The target is a DUF3558 domain-containing protein from Asanoa, and the sequence used here may be a single domain of it. The binding site spans several β-strands and the helices and loops around them, mixing hydrophobic and charged side chains.

Target sequence: MSAPPSDAPPEPTAPTRLAKISSACKILPASAVVQVLGSSSGTKLKARELPVDKSDGEVAYTCAYGKDGQEPFALTVSTRPDKAAAARTTIDNIAAASGAETTPVDGVGEAGVGYVSDSIRIVVVTLPYEDDLRLVLFAAPEIVPQDKLVEVVEQVVEKV

Starting design, a 77-residue minibinder: MTLDEKMARVYTDFLKDLLGLSDEQYEKVYDQYLKNPDMIYKPYFGAAPALGGKLSKKTEEYIYNQYKKFKNEVAKQ

Folding the sequences together gives this model.
């Protein structure tokens, strides 16, 4: 008699990191943004994919979230080829260039920073994938606390 | 009411519905918009660090055109 298959409950499925990024809106649906924000009013957001932005080998995908032509939230996911080793340096350069007082974001991606510029709150993190560096940036109105932006970025980092 | 004030109210009412703003938070957001009318679309420009410091001209034009549509819709009210 052969041994039966294991009776142990299946392990939770770890998120599978996307080998190719082709959309920001597909990574983070509008309902996930609303859920993190904790809206009690039943207000819904619509997600709109922006044109792909390519510059010097870097590729960025942006999803805008809003209602009726007002899109105060955005997710950008970008890839920088051959920069996998530059996660911390990239964050340090972003922080220095922001012109703002910055706060480290730890425990999400390899490196991260939060800041406010021109009444917009930003959280950006970096993480390597193979030879490339991926950046995840979420922007929101300043009135939204940084911990909410971190929650959004955590969900995205698990997929990229 | 000026067009800028109408736009600020539409924007701030939307955020109040979404986030549950107190009266004090409402006034702060409304005043922030009036001081910086581009803030509705600044999340896109916040993406610039992820792109090495600037957006492409095509993307900037796309964002600007969306803002113009919003402005035009408010102006009709």
């Amino acid at each position: 008699m052969s041994a039966p298959p294991s009776d142990a409950p299946p392990e939770p499925t770890a998120p599978t990191r996307l080998a190719k990024i082709s959309s920001a809106c597909k990574i983070l649906p509008a309902s996930a943004v609303v859920q993190v924000l904790g809206s009690s009013s039943g207000t819904k957001l619509k997600a709109r994919e922006l044109p792909v932005d390519k510059s010097d080998g870097e590729v960025a995908y942006t999803c805008a979230y809003g209602k009726d032509g007002q899109e105060p939230f955005a997710l950008t996911v970008s890839t920088r080829p051959d920069k996998a080793a530059a996660a911390r340096t990239t964050i340090d350069n972003i922080a220095a260039a922001s012109g703002a007082e910055t706060t480290p974001v730890d425990g999400v991606g390899e490196a991260g920073v939060g800041y406010v510029s021109d009444s917009i709150r930003i959280v950006v993190v970096t993480l390597p994938y193979e030879d490339d560096l991926r950046l995840v940036l979420f922007a929101a109105p300043e009135i939204v606390p940084q911990d909410k932006l971190v929650e959004v970025v955590e969900q995205v980092v698990e997929k990229v | 009411m000026t067009l800028d004030e109408k736009m600020a109210r539409v924007y701030t009412d939307f955020l109040k519905d979404l986030l549950g703003l107190s009266d004090e938070q409402y006034e702060k957001v409304y005043d922030q918009y009036l001081k910086n009318p581009d803030m509705i679309y600044k999340p896109y420009f916040g993406a610039a660090p992820a792109l090495g410091g600037k957006l492409s001209k095509k993307t900037e034009e796309y964002i600007y055109n969306q803002y113009k549509k919003f402005k035009n819709e408010v102006a009709k009210q």

All structures and outcomes below are computed predictions that have not been verified by experiment.

## Design 1: L55P/K69E/E73F

Once L55P/K69E/E73F is adopted, the binder is predicted to bind more tightly. In binder helix 5, Lys69 and Glu73 had no steady contact with the target. Glu69 now forms a salt bridge with target Arg48 and lies against Asp68 and Gly69, while the binder's new Phe73 rests on Asp68. Pro55, in a binder loop, gives up leucine's marginal contact with target Asp53. The added helix contacts may explain the gain, although no replacement is isolated. All three are carried forward.

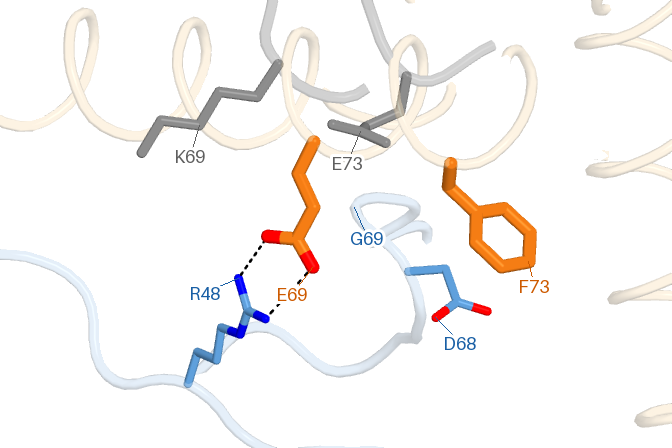
K69E/E73F beside target Arg48, Asp68 and Gly69, with old side chains gray, new ones orange and target residues blue. The close-ups each come from a single predicted structure, whose polar contacts are dashed; only those that persist from model to model count as bonds in the text.

## Design 2: Y44L

Following Y44L, the binder is expected to bind more strongly. Tyr44, in binder helix 3, packed on target Leu50 and Ala64 and hydrogen-bonded to Glu71. Leucine loses the bond and the Leu50 contact but packs against Ala64 and Glu71. In binder helix 4, Ala47 shifts from target Thr76 to Leu135, and Leu51 reaches target Ile94. The smaller side chain may let this region settle onto hydrophobic surface. Y44L joins the best design so far.

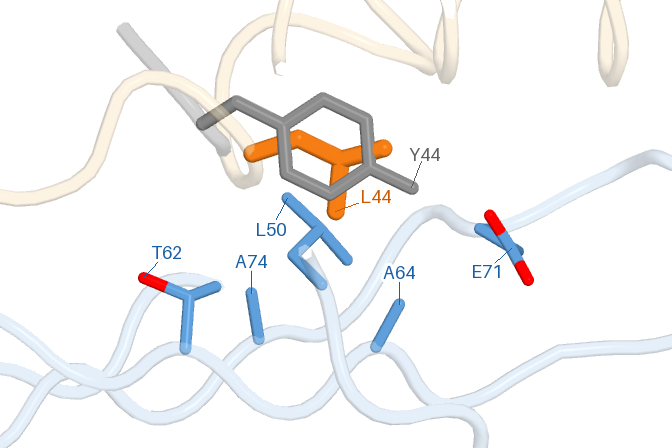
Y44L with target Leu50, Ala64 and Glu71.

## Design 3: D17L/Y62F/Q66E

In a word, the predicted effect of D17L/Y62F/Q66E is unfavorable. Binder Leu17 keeps the backbone hydrogen bond to target Ser41. In helix 5, Phe62 lacks the hydroxyl that bonded to target Glu71, and Glu66 gains a salt bridge with target Arg48 but brings negative charge close to Glu71. A lost bond and charge repulsion at the same glutamate could account for the decline. The set is not kept.

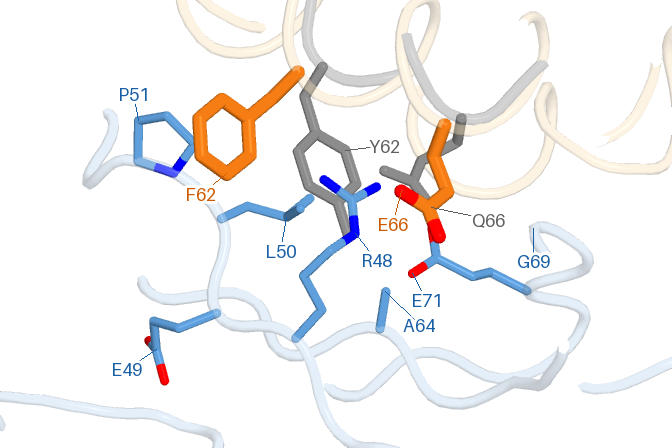
Y62F/Q66E near target Arg48, Leu50 and Glu71.

## Design 4: F70I

With F70I in place, the modelled binding is looser. Phe70, in binder helix 5, covered target Gly69 and Gln70, whereas isoleucine reaches only Gly69. A broad, flat ring probably suits this loop better than a shorter, branched side chain. Phe70 stays.

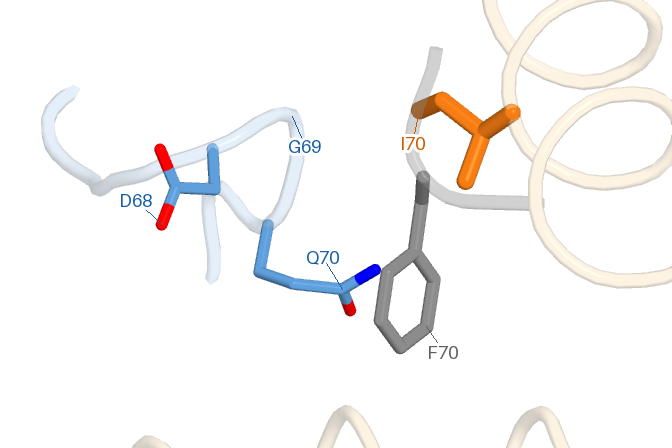
F70I against target Asp68, Gly69 and Gln70.

## Design 5: L18G/Y41M/P43R

Following L18G/Y41M/P43R, predicted binding is much weaker. Leu18, in binder helix 1, packed among target Leu37, Thr43, Leu45 and Phe73; glycine only grazes the area. Binder Met41 loses tyrosine's hydrogen bond to the backbone of target Gly69. Binder Arg43 forms a salt bridge with target Glu71 but abandons proline's contacts with target Phe73 and Ala139. Lost hydrophobic packing is a likely cause, though the shares cannot be separated. None is retained.

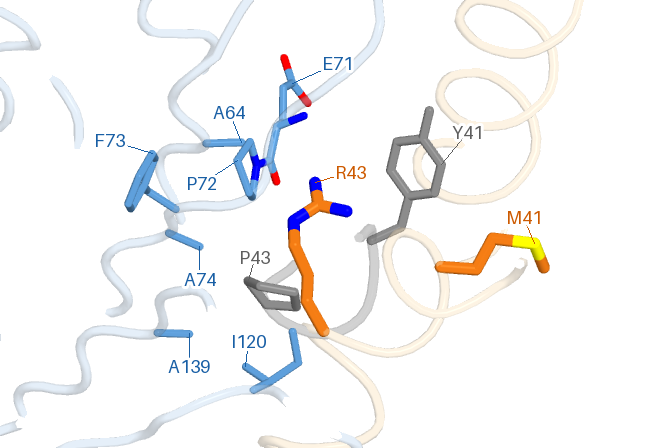
P43R/Y41M with target Glu71, Pro72, Phe73, Ile120 and Ala139.

## Design 6: L44F

The prediction for L44F, put briefly, is worse. Phenylalanine still touches target Glu71 but trades Ala64 for Ala74. The binder's helix 4 contacts with target Leu135 and Ile94 that arrived with Y44L disappear. Since both tyrosine and phenylalanine trail leucine, ring bulk seems a likelier problem than the hydroxyl. Leu44 remains.

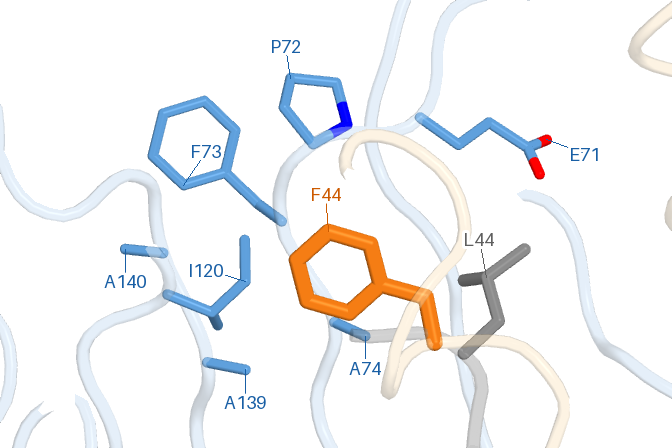
L44F near target Glu71, Pro72 and Ala74.

## Design 7: L18N/K28Y/Y62M

Once L18N/K28Y/Y62M is introduced, the binder is predicted to bind far more loosely. Binder Asn18 holds target Ser39 through the backbone and touches Thr43, but no longer packs on target Leu37, Leu45 or Phe73. Binder Tyr28 replaces a salt bridge to target Glu142 with a hydrogen bond and packing. Binder Met62 loses tyrosine's contacts with target Arg48 and Glu71. A polar amide is probably a poor match for the hydrophobic surroundings of position 18, but the other replacements may contribute. The set is dropped.

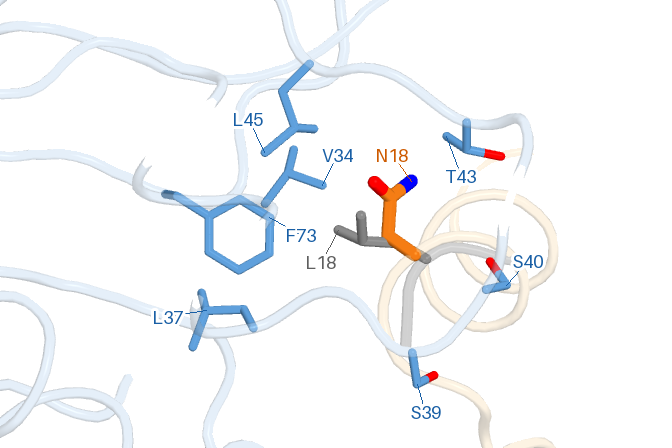
L18N among target Leu37, Ser39, Thr43, Leu45 and Phe73.

## Design 8: E69D

Following E69D, the binder is expected to bind about as strongly as before. The shorter aspartate loses the salt bridge to target Arg48 and only brushes Asp68 and Gly69. That bridge therefore appears to add little, perhaps because water competes well for surface charges. Glu69 is retained.

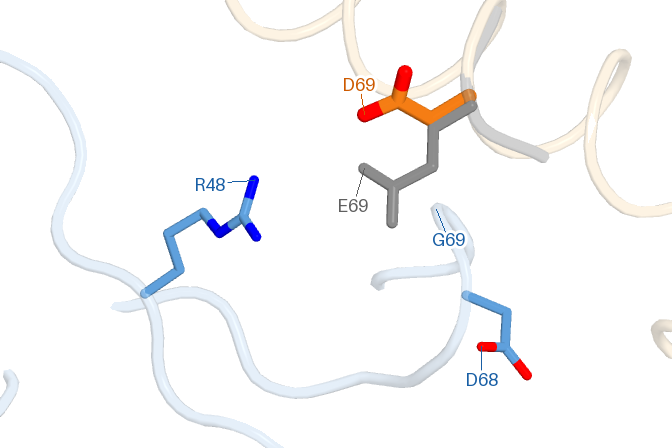
E69D with target Arg48, Asp68 and Gly69.

## Design 9: M39K/P43V/L44F

In short, M39K/P43V/L44F is predicted to be far worse. All three positions lie in binder helix 3. Lys39 gains a hydrogen bond to target Ser119, which methionine scarcely reached. Val43 keeps only target Ile120 among proline's partners, and Phe44 moves from target Ala64 and Glu71 to Leu50 and Thr62. L44F is unfavorable by itself, and changing its neighbor too may unseat the helix further. Nothing is carried forward.

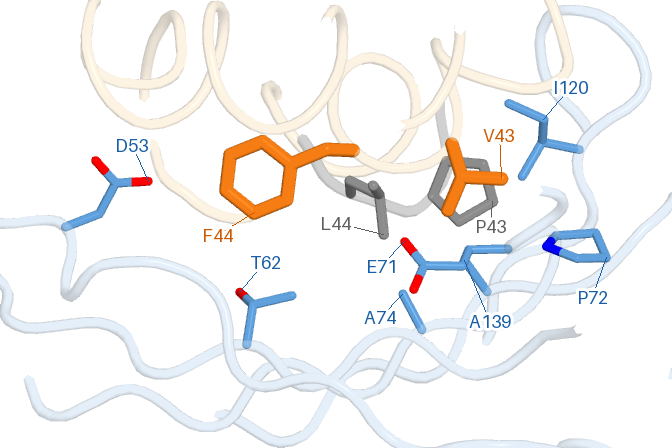
P43V/L44F with target Thr62, Glu71, Pro72 and Ile120.

## Design 10: F73Y

With F73Y adopted, modelled binding is essentially unchanged. The binder's ring still rests on target Asp68, and the new hydroxyl hydrogen-bonds to it. The bond may only repay the cost of displacing water from both groups. The binder keeps Phe73.

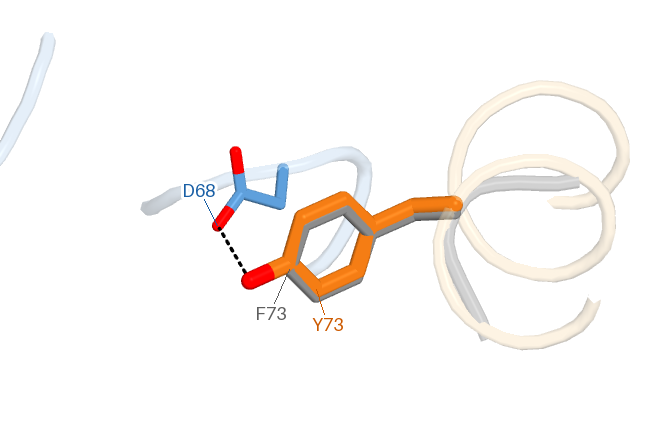
F73Y beside target Asp68.

## Design 11: P55L/E69K/F73E

Following P55L/E69K/F73E, the binder is predicted to bind more weakly. This undoes Design 1 while keeping Leu44. Binder Lys69 and Glu73 lose hold of target Arg48, Asp68 and Gly69, and binder Leu55 barely reaches target Asp53. Restored lysine may be repelled by Arg48, and glutamate by Asp68, but the result speaks only to the three replacements together. The reversal is rejected.

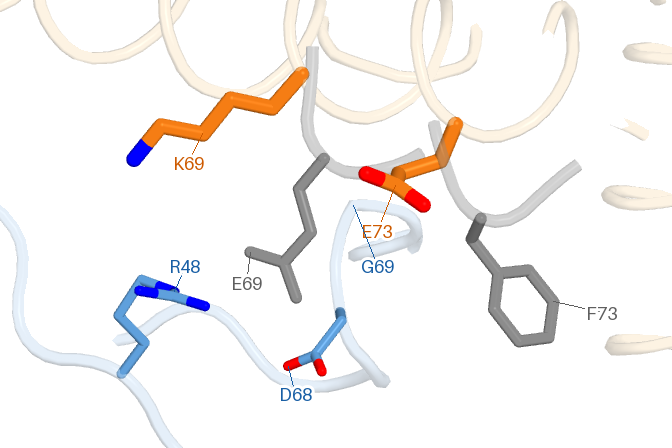
E69K/F73E near target Arg48, Asp68 and Gly69.

## Design 12: L44Y/A47K/A50G

Summed up, the computed effect of L44Y/A47K/A50G is negative. Binder Tyr44 regains its contact with target Leu50 and hydrogen bonding to Glu71. In binder helix 4, Lys47 exchanges packing on target Leu135 for a salt bridge with Asp53, and Gly50 exchanges packing on target Ile94 for a backbone hydrogen bond to Arg80. The polar gains apparently fail to compensate, although restoring tyrosine might explain the decline alone. These replacements are discarded.

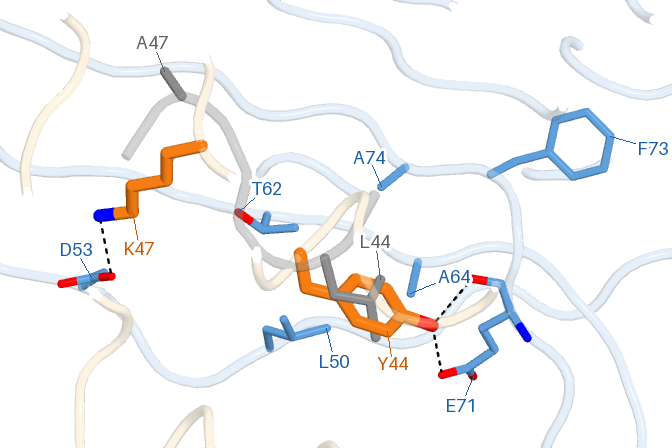
L44Y/A47K with target Leu50, Asp53, Ala64 and Glu71.

## Design 13: E69M

Once E69M is made, the binder is expected to bind much as before. Methionine preserves the packing on target Asp68 and Gly69 but cannot form a salt bridge with Arg48. Together with E69D, this suggests that neither the bridge nor a negative charge is required here. Glu69 stays.

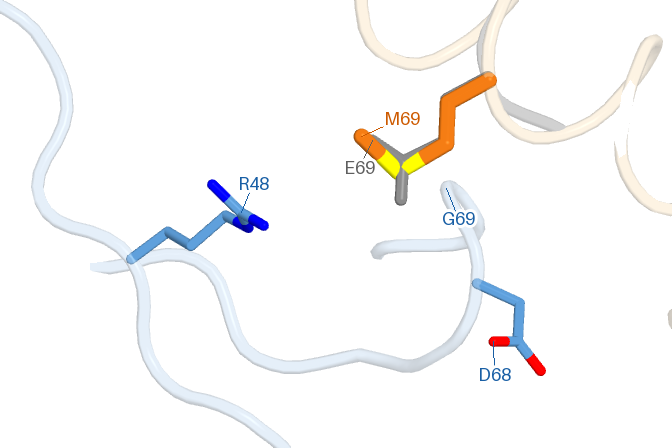
E69M with target Arg48, Asp68 and Gly69.

## Design 14: Q32E

Following Q32E, predicted binding is about as strong as before. Gln32, in binder helix 2, hydrogen-bonded to target Ser119 and Glu142. Glutamate loses both bonds and places a like charge near Glu142. The contacts do not readily explain why this is tolerated. Gln32 is kept.

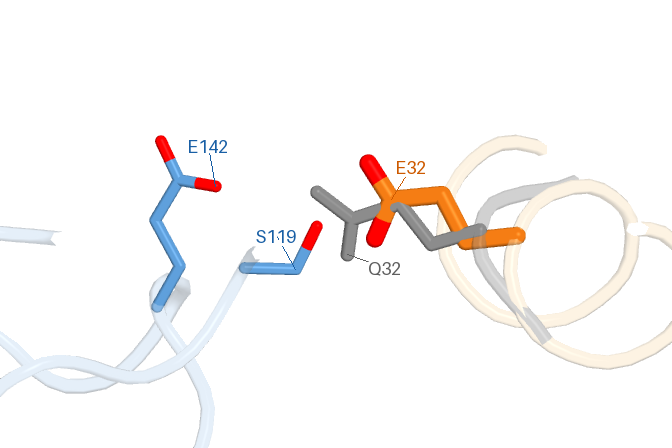
Q32E near target Ser119 and Glu142.

## Design 15: P43V

In a word, the prediction for P43V is worse. Valine retains proline's contacts with target Pro72, Phe73, Ile120 and Ala139 and adds Ala74. However, binder Ala47 and Leu51 lose their packing on target Leu135 and Ile94, as with L44F. Proline's compact ring and constrained backbone may help position the following helix. Pro43 remains.

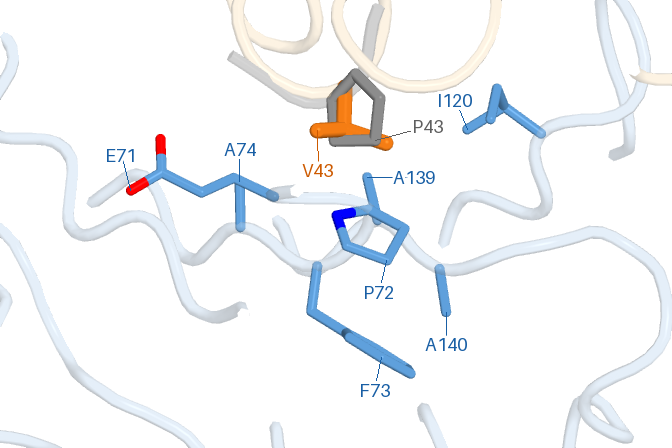
P43V among target Pro72, Phe73, Ala74, Ile120 and Ala139.

## Design 16: D17Y/L19A/Y62F

With D17Y/L19A/Y62F in place, modelled binding is far looser. Binder Tyr17 keeps the backbone bond to target Ser41 and adds one to Ser39. Binder Leu19 packed on target Leu37 and Val144, whereas alanine hardly touches Leu37 and misses Val144. Binder Phe62 again loses the hydrogen bond to target Glu71. The decline exceeds that of Design 3, which shares Y62F, so the lost leucine packing is a plausible but unproven contributor. The set is not adopted.

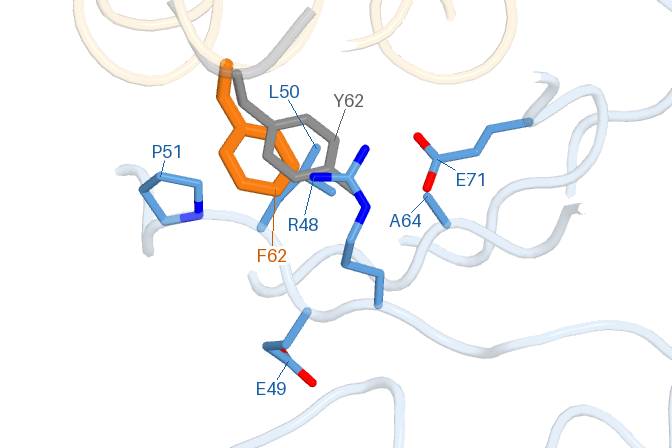
Y62F with target Arg48, Leu50, Pro51 and Glu71.

## Design 17: D17E

Following D17E, the binder is predicted to bind about as well as before. Glutamate, in binder helix 1, keeps the backbone bond to target Ser41, adds one to Ser39, and both touches and hydrogen-bonds to Thr43. The Ser41 bond persists with every side chain tried, and the extra polar contacts seem to bring little net benefit. Asp17 is retained.

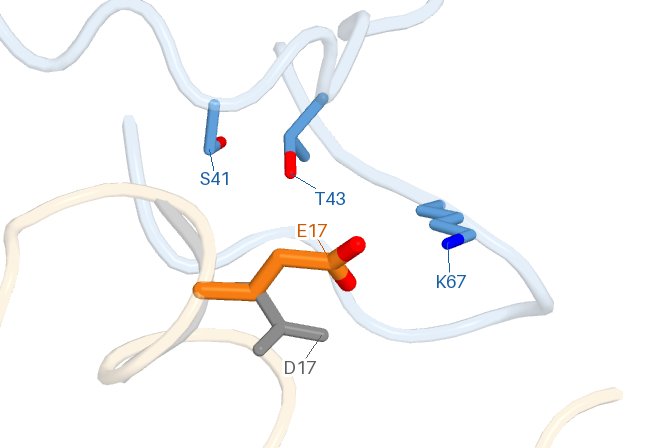
D17E beside target Ser41, Thr43 and Lys67.

## Final design and target preferences

The best design overall is Design 2, which carries Y44L/L55P/K69E/E73F. It is predicted to bind far better than the starting design, with a confidently modelled interface.

Final sequence: MTLDEKMARVYTDFLKDLLGLSDEQYEKVYDQYLKNPDMIYKPLFGAAPALGGKPSKKTEEYIYNQYKEFKNFVAKQ

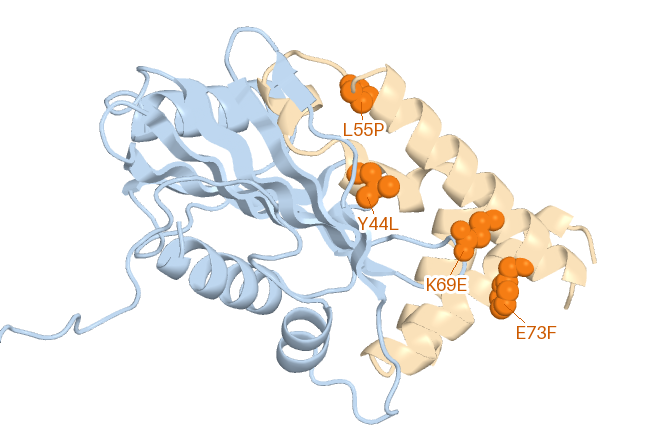
The final complex, with the target pale blue, the binder pale orange and side chains that differ from the start as orange spheres.

The predictions favor well-fitted hydrophobic packing. In binder helix 1, Leu18 and Leu19 cover target Leu37, Leu45, Phe73 and Val144, alongside binder Phe14, which was never varied. Designs that make either leucine small or polar fare much worse, though always with other replacements present. Single replacements give firmer support for proline at binder position 43, against target Pro72, Phe73, Ile120 and Ala139, and for leucine at 44, against target Ala64 and Glu71.

Along binder helix 5, the predictions favor phenylalanine at 70 over target Gly69 and Gln70, and accept phenylalanine or tyrosine at 73 against target Asp68. Tyr62 appears worth keeping for its hydrogen bond to target Glu71, although it was never changed alone. Binder positions 17, 32 and 69 tolerate the single replacements tried.

The predictions argue against aromatic rings at binder position 44, valine at 43, isoleucine at 70 and, less certainly, added negative charge near target Glu71. Extra hydrogen bonds and salt bridges offer little predicted benefit here, especially in designs that give up hydrophobic packing.